A binder at this site on the plasmid stabilization system protein from Haliscomenobacter faced a mixed chemical problem: an exposed β-strand edge lay beside aliphatic side chains, bordered by helices bearing both acidic and basic residues. All structures and binding changes described here were computational predictions, not laboratory measurements.

Target sequence: MANSYQIVVTPRAEQKLEDIVFYVKENASEETAEKVRKGILETIKSLAKMPTAHPLVPEISTEQVVFRRIMKWSYRIIYTIKENELTVVVVEINHEKEDLEKLKGVIL

Starting nanobody, numbered sequentially rather than by an antibody scheme: QVQLQESGGGLVQAGGSLRLSCAASGGTFSTYAMAWFRQAPGKAREFAAGINWNGSSTDYEDSVKGRFTISRDNAKNTMYLQMNSLKPEDTAVYYCAASLINFPRGAYRASDFDYWGKGTQVTVSS

Folding the sequences together gives this model.
Amino acid sequence: MANSYQIVVTPRAEQKLEDIVFYVKENASEETAEKVRKGILETIKSLAKMPTAHPLVPEISTEQVVFRRIMKWSYRIIYTIKENELTVVVVEINHEKEDLEKLKGVIL
Amino acid sequence: QVQLQESGGGLVQAGGSLRLSCAASGGTFSTYAMAWFRQAPGKAREFAAGINWNGSSTDYEDSVKGRFTISRDNAKNTMYLQMNSLKPEDTAVYYCAASLINFPRGAYRASDFDYWGKGTQVTVSS
Repeated sequence: MANSYQIVVTPRAEQKLEDIVFYVKENASEETAEKVRKGILETIKSLAKMPTAHPLVPEISTEQVVFRRIMKWSYRIIYTIKENELTVVVVEINHEKEDLEKLKGVIL
Repeated sequence: QVQLQESGGGLVQAGGSLRLSCAASGGTFSTYAMAWFRQAPGKAREFAAGINWNGSSTDYEDSVKGRFTISRDNAKNTMYLQMNSLKPEDTAVYYCAASLINFPRGAYRASDFDYWGKGTQVTVSS
């Protein structure tokens, strides 16, 4: 039976989302920024079901913490799963071209 | 899909108190962040109070801090808003709302909420 997971966003991931939204607002429009924000959040909400269905991110995973990612447009949403708590923790939101190696030791 | 129903609104004298309830059905209540929004006549809907999935984090709009208390009882699938020291400015339709996403804190934006109740009227007379 598939479980429903709660979704928690870290302070870092929340800040990264706000930075993306601000950039889009300044470089396109407020309407476009809201669409981007909504699309990213809808994608995050989909992780409430079957969060293990998305690719691992071995570049930043450790023996202690396994990270996965889901994409929305050019944005990469990085998360881990606390199975004992049925919790998805979104730890990073960035552009697909950003260097994953720079995230080692920075995200939880 | 969760369905939300507010109750407990009514007419009250300034300085009085009311307790609003939001009953949830059709979903897993204990996984949602919950909030109360309110909409005064001729104004935009605004955030009043929010609470995360297990009640460990709450937030309030500045104008209601110290007067309103949000709480939840996950065993009863119900969220509450205790409103004390009511002012005529608190007159509004109060909506409960639910979101799958729990942010650490900060702004509760109406656009982030997926499920909404139909609202309950609170009228504070002077």

In the starting model, binder CDR3 made most of the contacts. Its N102 hydrogen-bonded to the target strand at I7 and V9, while L100, I101, F103 and P104 lay against the neighboring surface. Binder D112 and D114 formed salt bridges with target R37 and K45, respectively. Binder T31 (CDR1) and W53 (CDR2) touched target Q6. Substitutions below refer to the binder, and each variant was made from, and compared with, the best design so far.

P104->V/R105->M/D114->Y yielded a predicted looser binder and was set aside. The nanobody adopted a different pose. Position 104 moved from target P11 and E14 to S4 and Y5, and M105 met target L86. Y114, lacking the charge that had paired with target K45, lay against V8, T10 and P11. No single substitution could be blamed for the rearrangement.

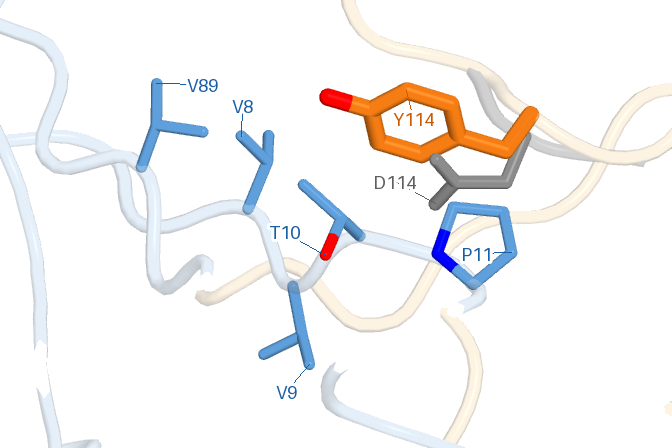
D114->Y near target V8, V9, T10 and P11, with the old binder laid onto the new pose (old side chain gray, new side chain orange, target residues blue). Here and below, any dashes link polar atoms that lie close in one sampled model; the text counts only contacts that most of the models share.

The predicted outcome of W53->Y/L100->I/S111->E was a gain in binding, and all three were carried forward. Y53 kept the contact with target Q6, while I100 retained K45 and also reached I7, perhaps extending the nonpolar contact along the strand. E111 in CDR3 came near the like-charged target E34, so the gain may have come despite it.

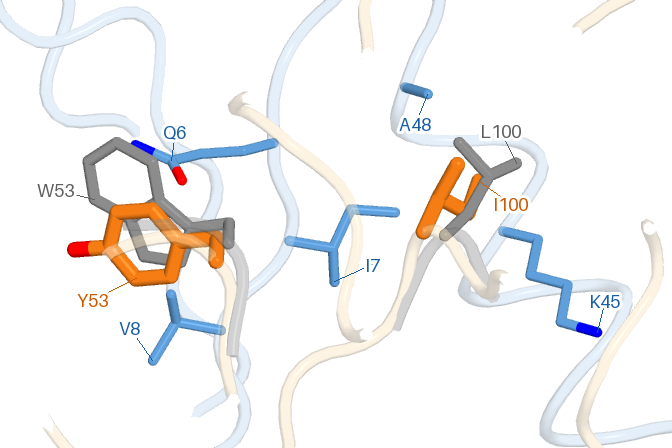
L100->I and W53->Y with target Q6, I7, V8, K45 and A48.

For modeled binding, D112->S was detrimental and was not kept. Serine preserved a backbone hydrogen bond to target K45 but lost the salt bridge with R37, suggesting that the carboxylate itself contributed.

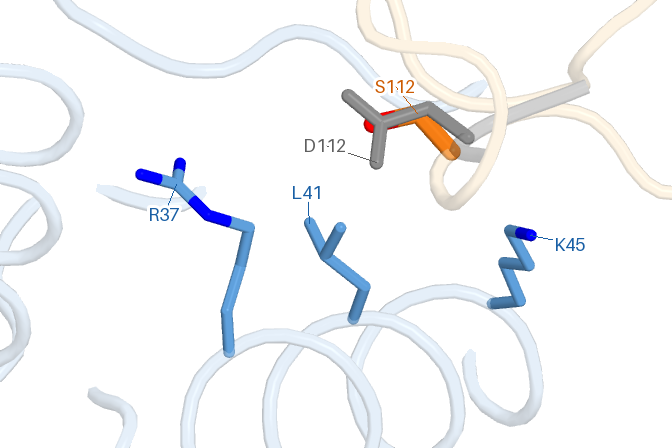
D112->S with target R37, L41 and K45.

As far as predicted binding went, Y53->F/F103->M/R109->G was detrimental, and the variant was dropped. F53 shifted from target Q6 to V8, and M103 kept V9 and E14 but lost L17. G109 gave up arginine's salt bridge with target E34 and its contact with R37. Either CDR3 loss could plausibly have contributed.

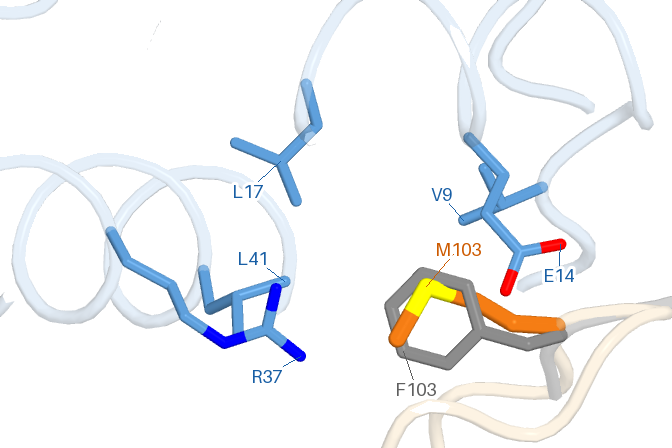
F103->M with target V9, E14, L17, R37 and L41.

Modeling suggested that, upon D114->N, the binder lost much of its affinity, so aspartate stayed. Aspartate had formed a salt bridge with target K45, whereas the variant could not be placed reliably. Because asparagine is similar in size but neutral, the result pointed to the charge.

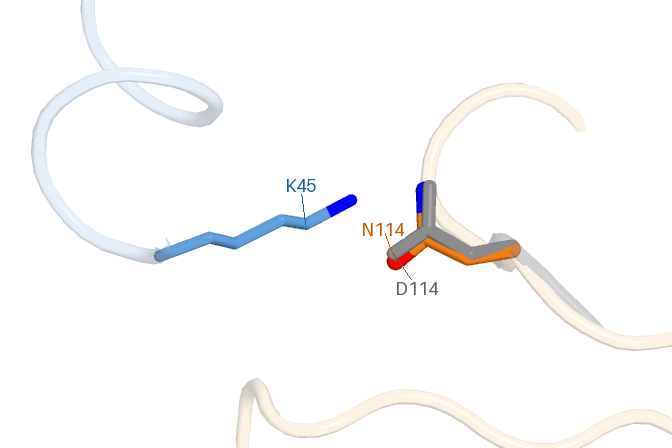
D114->N beside target K45, with the variant laid onto the earlier design's pose.

Introducing I100->G/I101->F/E111->A greatly decreased predicted affinity, and none was retained. No dependable complex emerged. Previously, I100 had touched target I7 and K45, and I101 had nestled against L41, I44 and K45. Removing one side chain while enlarging its neighbor may have spoiled this fit, although the effect of A111 was not separable.

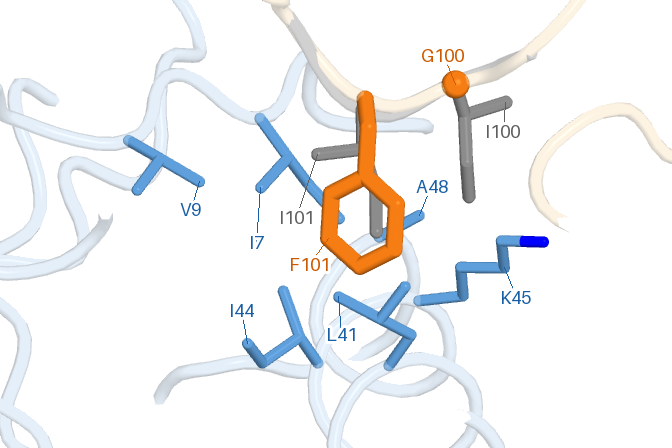
I101->F and I100->G with target I7, V9, L41, I44, K45 and A48, the variant laid onto the earlier design's pose.

T31->N/I100->F/D114->E gave a binder expected to be looser and was discarded. N31 still touched target Q6, and E114 still paired with K45. F100 even added a contact with target A48 and a backbone hydrogen bond to I7. The contacts therefore did not explain the loss.

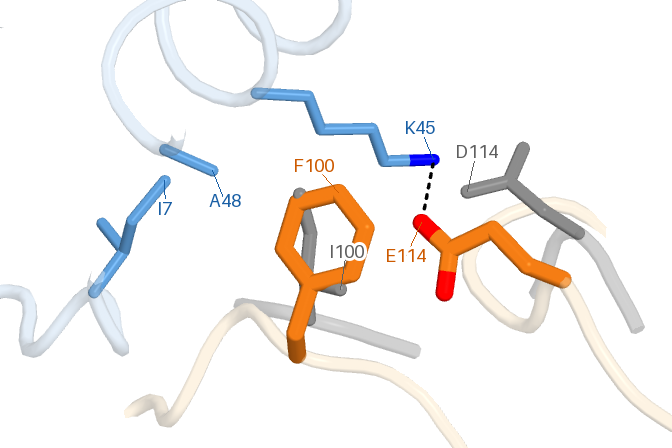
I100->F and D114->E with target I7, K45 and A48.

The computed outcome of Y32->L/I100->M/G106->N was a gain in binding, making this the best design so far. Positions 32 (CDR1) and 106 (CDR3) made no persistent target contact before or after, and M100 kept K45 but lost I7. Binder E111 left the like-charged target E34, but R109 lost its salt bridge there, F103 lost L17, and D114 approached the acidic E42. These mixed changes offered no clear explanation.

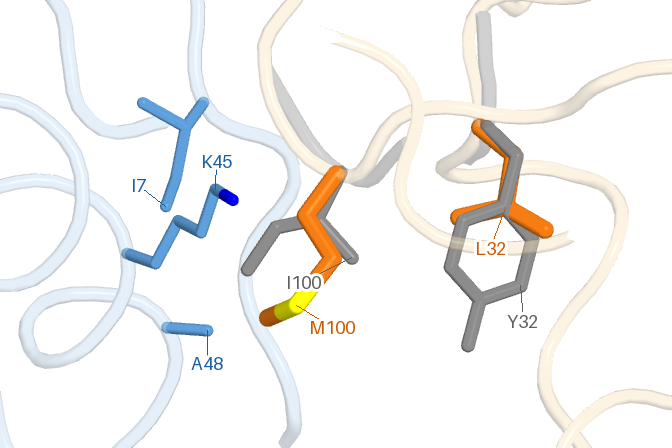
I100->M and Y32->L with target I7, K45 and A48.

For predicted binding, Y53->W/M100->S/D112->N was strongly detrimental and was rejected. W53 touched target Q6 and V8, but the short, polar S100 only grazed I7 and K45. N112 lost the salt bridge with target R37, echoing the serine variant. Binder R109 traded its R37 contact for a salt bridge with target E14, which evidently did not compensate.

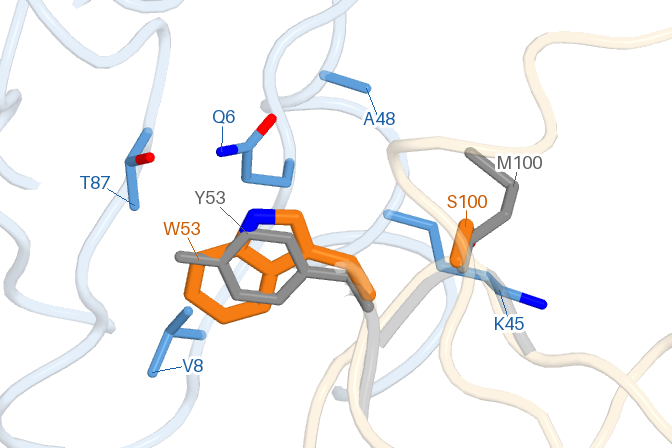
Y53->W and M100->S with target Q6, V8, K45, A48 and T87.

As far as modeled binding went, A107->R was essentially neutral, and alanine was kept. Neither side chain at this CDR3 position made lasting contact with the target, consistent with the added charge finding no partner.

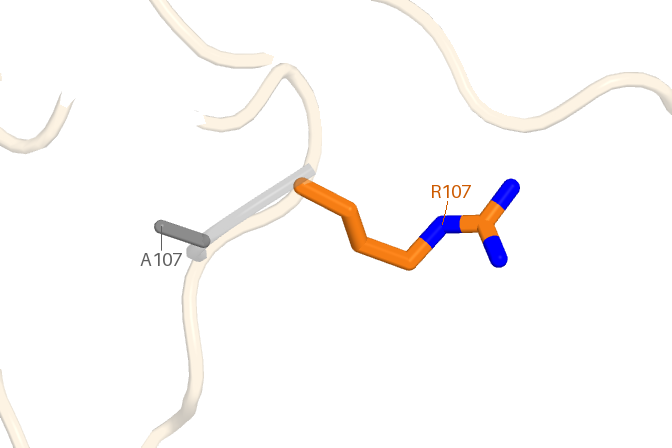
A107->R, with the old binder laid onto the new pose and no target residue close enough to be drawn.

Modeling suggested that, upon N106->R, the binder gained affinity, and this became the best design so far. Like asparagine, R106 made no stable target contact, but the surrounding loop sat differently. Binder F103 left target V9 and lay on L41, and A107 touched E14. Binder R109 no longer rested against target R37 and formed salt bridges with E14 and E18. The benefit may thus have been indirect, through loop shape or added positive charge near these glutamates.

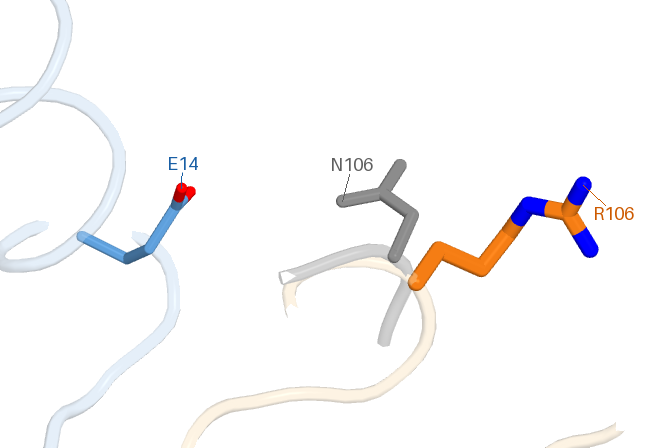
N106->R with target E14.

Introducing Y53->Q/I101->A/A107->I sharply decreased predicted affinity, and the variant was abandoned. Its position on the target was uncertain. I101 had contacted target V9, L41, I44 and K45, a largely nonpolar patch that alanine would be too small to fill. The substitutions facing target Q6 (position 53) and E14 (position 107) may also have contributed.

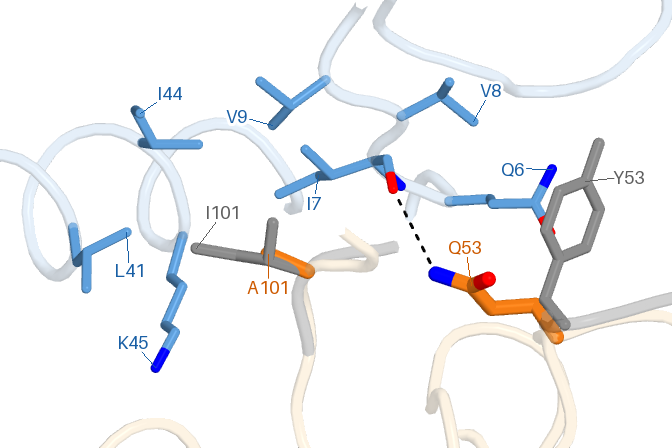
I101->A and Y53->Q with target Q6, I7, V8, V9, L41, I44 and K45.

N102->K yielded a far looser binder in the prediction and was not adopted. The backbone hydrogen bonds to target I7 and V9 survived, as did contact with V8, but the bond from the asparagine side chain to the I7 backbone disappeared. Binder I101 also slipped from target L41. A short amide appeared to suit this strand edge better than a long, charged side chain.

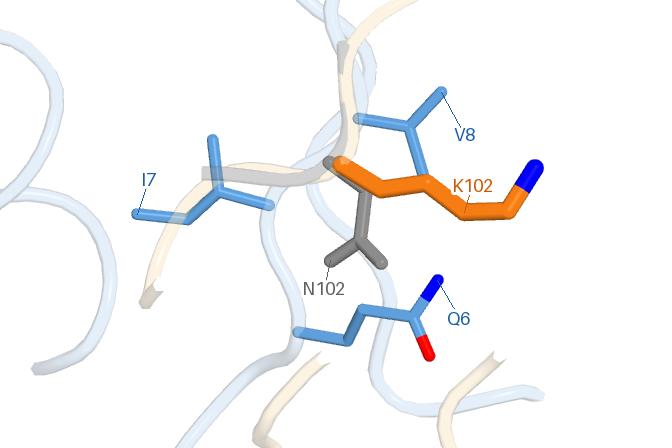
N102->K with target Q6, I7 and V8.

The predicted outcome of T31->S/Y53->E/P104->V was a large loss of binding, so all three were left out. S31 and E53 both still touched target Q6. V104 gained a backbone hydrogen bond to target V9, which proline cannot donate, and touched T10 and P11, but lost E14. Binder F103 and A107 also left target L41 and E14, respectively. Proline's rigidity may have held the loop in shape, though its replacement was never tested alone.

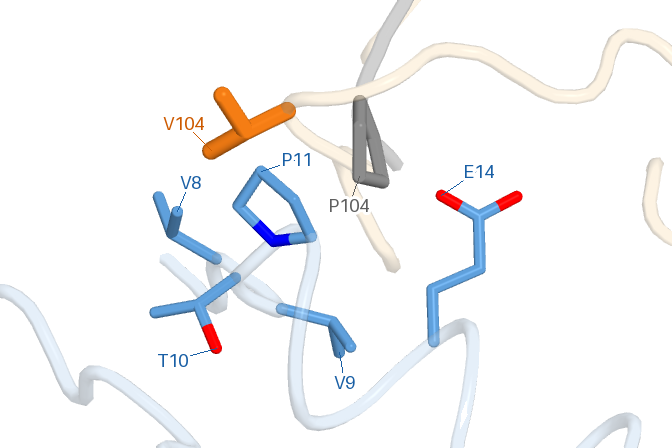
P104->V with target V8, V9, T10, P11 and E14.

For computed binding, R109->L was strongly detrimental, and arginine was retained. Leucine lost the salt bridges with target E14 and E18 and only brushed R37. Pairing with the glutamates apparently outweighed any repulsion between binder R109 and target R37.

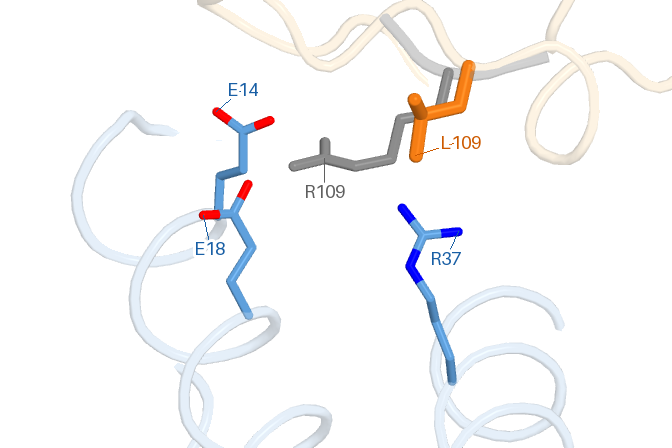
R109->L with target E14, E18 and R37.

As far as predicted binding went, Y53->F/D112->G/D114->P was strongly detrimental and was not pursued. The pose changed, and none of the three positions kept a consistent target contact. Losing the salt bridges to both R37 and K45 was a likely cause, in line with the single substitutions at 112 and 114.

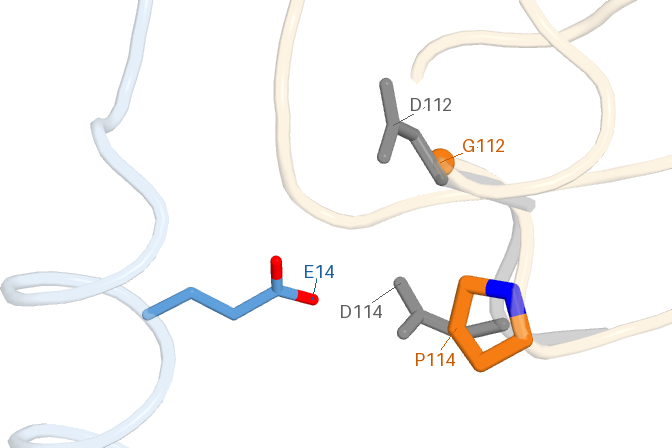
D114->P and D112->G with target E14, the old binder laid onto the new pose.

The best design overall was the N106->R variant, which differed from the start by Y32->L/W53->Y/L100->M/G106->R/S111->E. It was predicted to bind far better than the starting nanobody, with a confidently modeled interface.

Final sequence: QVQLQESGGGLVQAGGSLRLSCAASGGTFSTLAMAWFRQAPGKAREFAAGINYNGSSTDYEDSVKGRFTISRDNAKNTMYLQMNSLKPEDTAVYYCAASMINFPRRAYRAEDFDYWGKGTQVTVSS

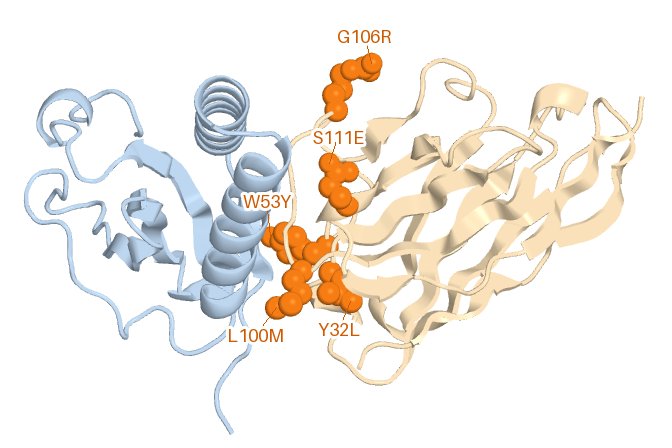
The whole final complex, with the target pale blue, the binder pale orange and side chains that differ from the start as orange spheres.

Overall, the predictions favored a CDR3 that paired with the target strand and matched the charges around it. Single substitutions gave the clearest support for four binder residues: N102 against the backbone of target I7 and V9, R109 against E14 and E18, D112 against R37, and D114 against K45. They also favored arginine over asparagine at 106, despite its lack of direct contact.

Combined substitutions suggested, less firmly, isoleucine at 101 for the target V9/L41/I44 patch, a sizable aliphatic side chain such as methionine at 100 beside K45, phenylalanine at 103, proline at 104, and tyrosine at 53 against Q6. The predictions argued against neutralizing 109, 112 or 114, placing lysine at 102, or shrinking 100 or 101. Additional contacts alone did not ensure better predicted binding.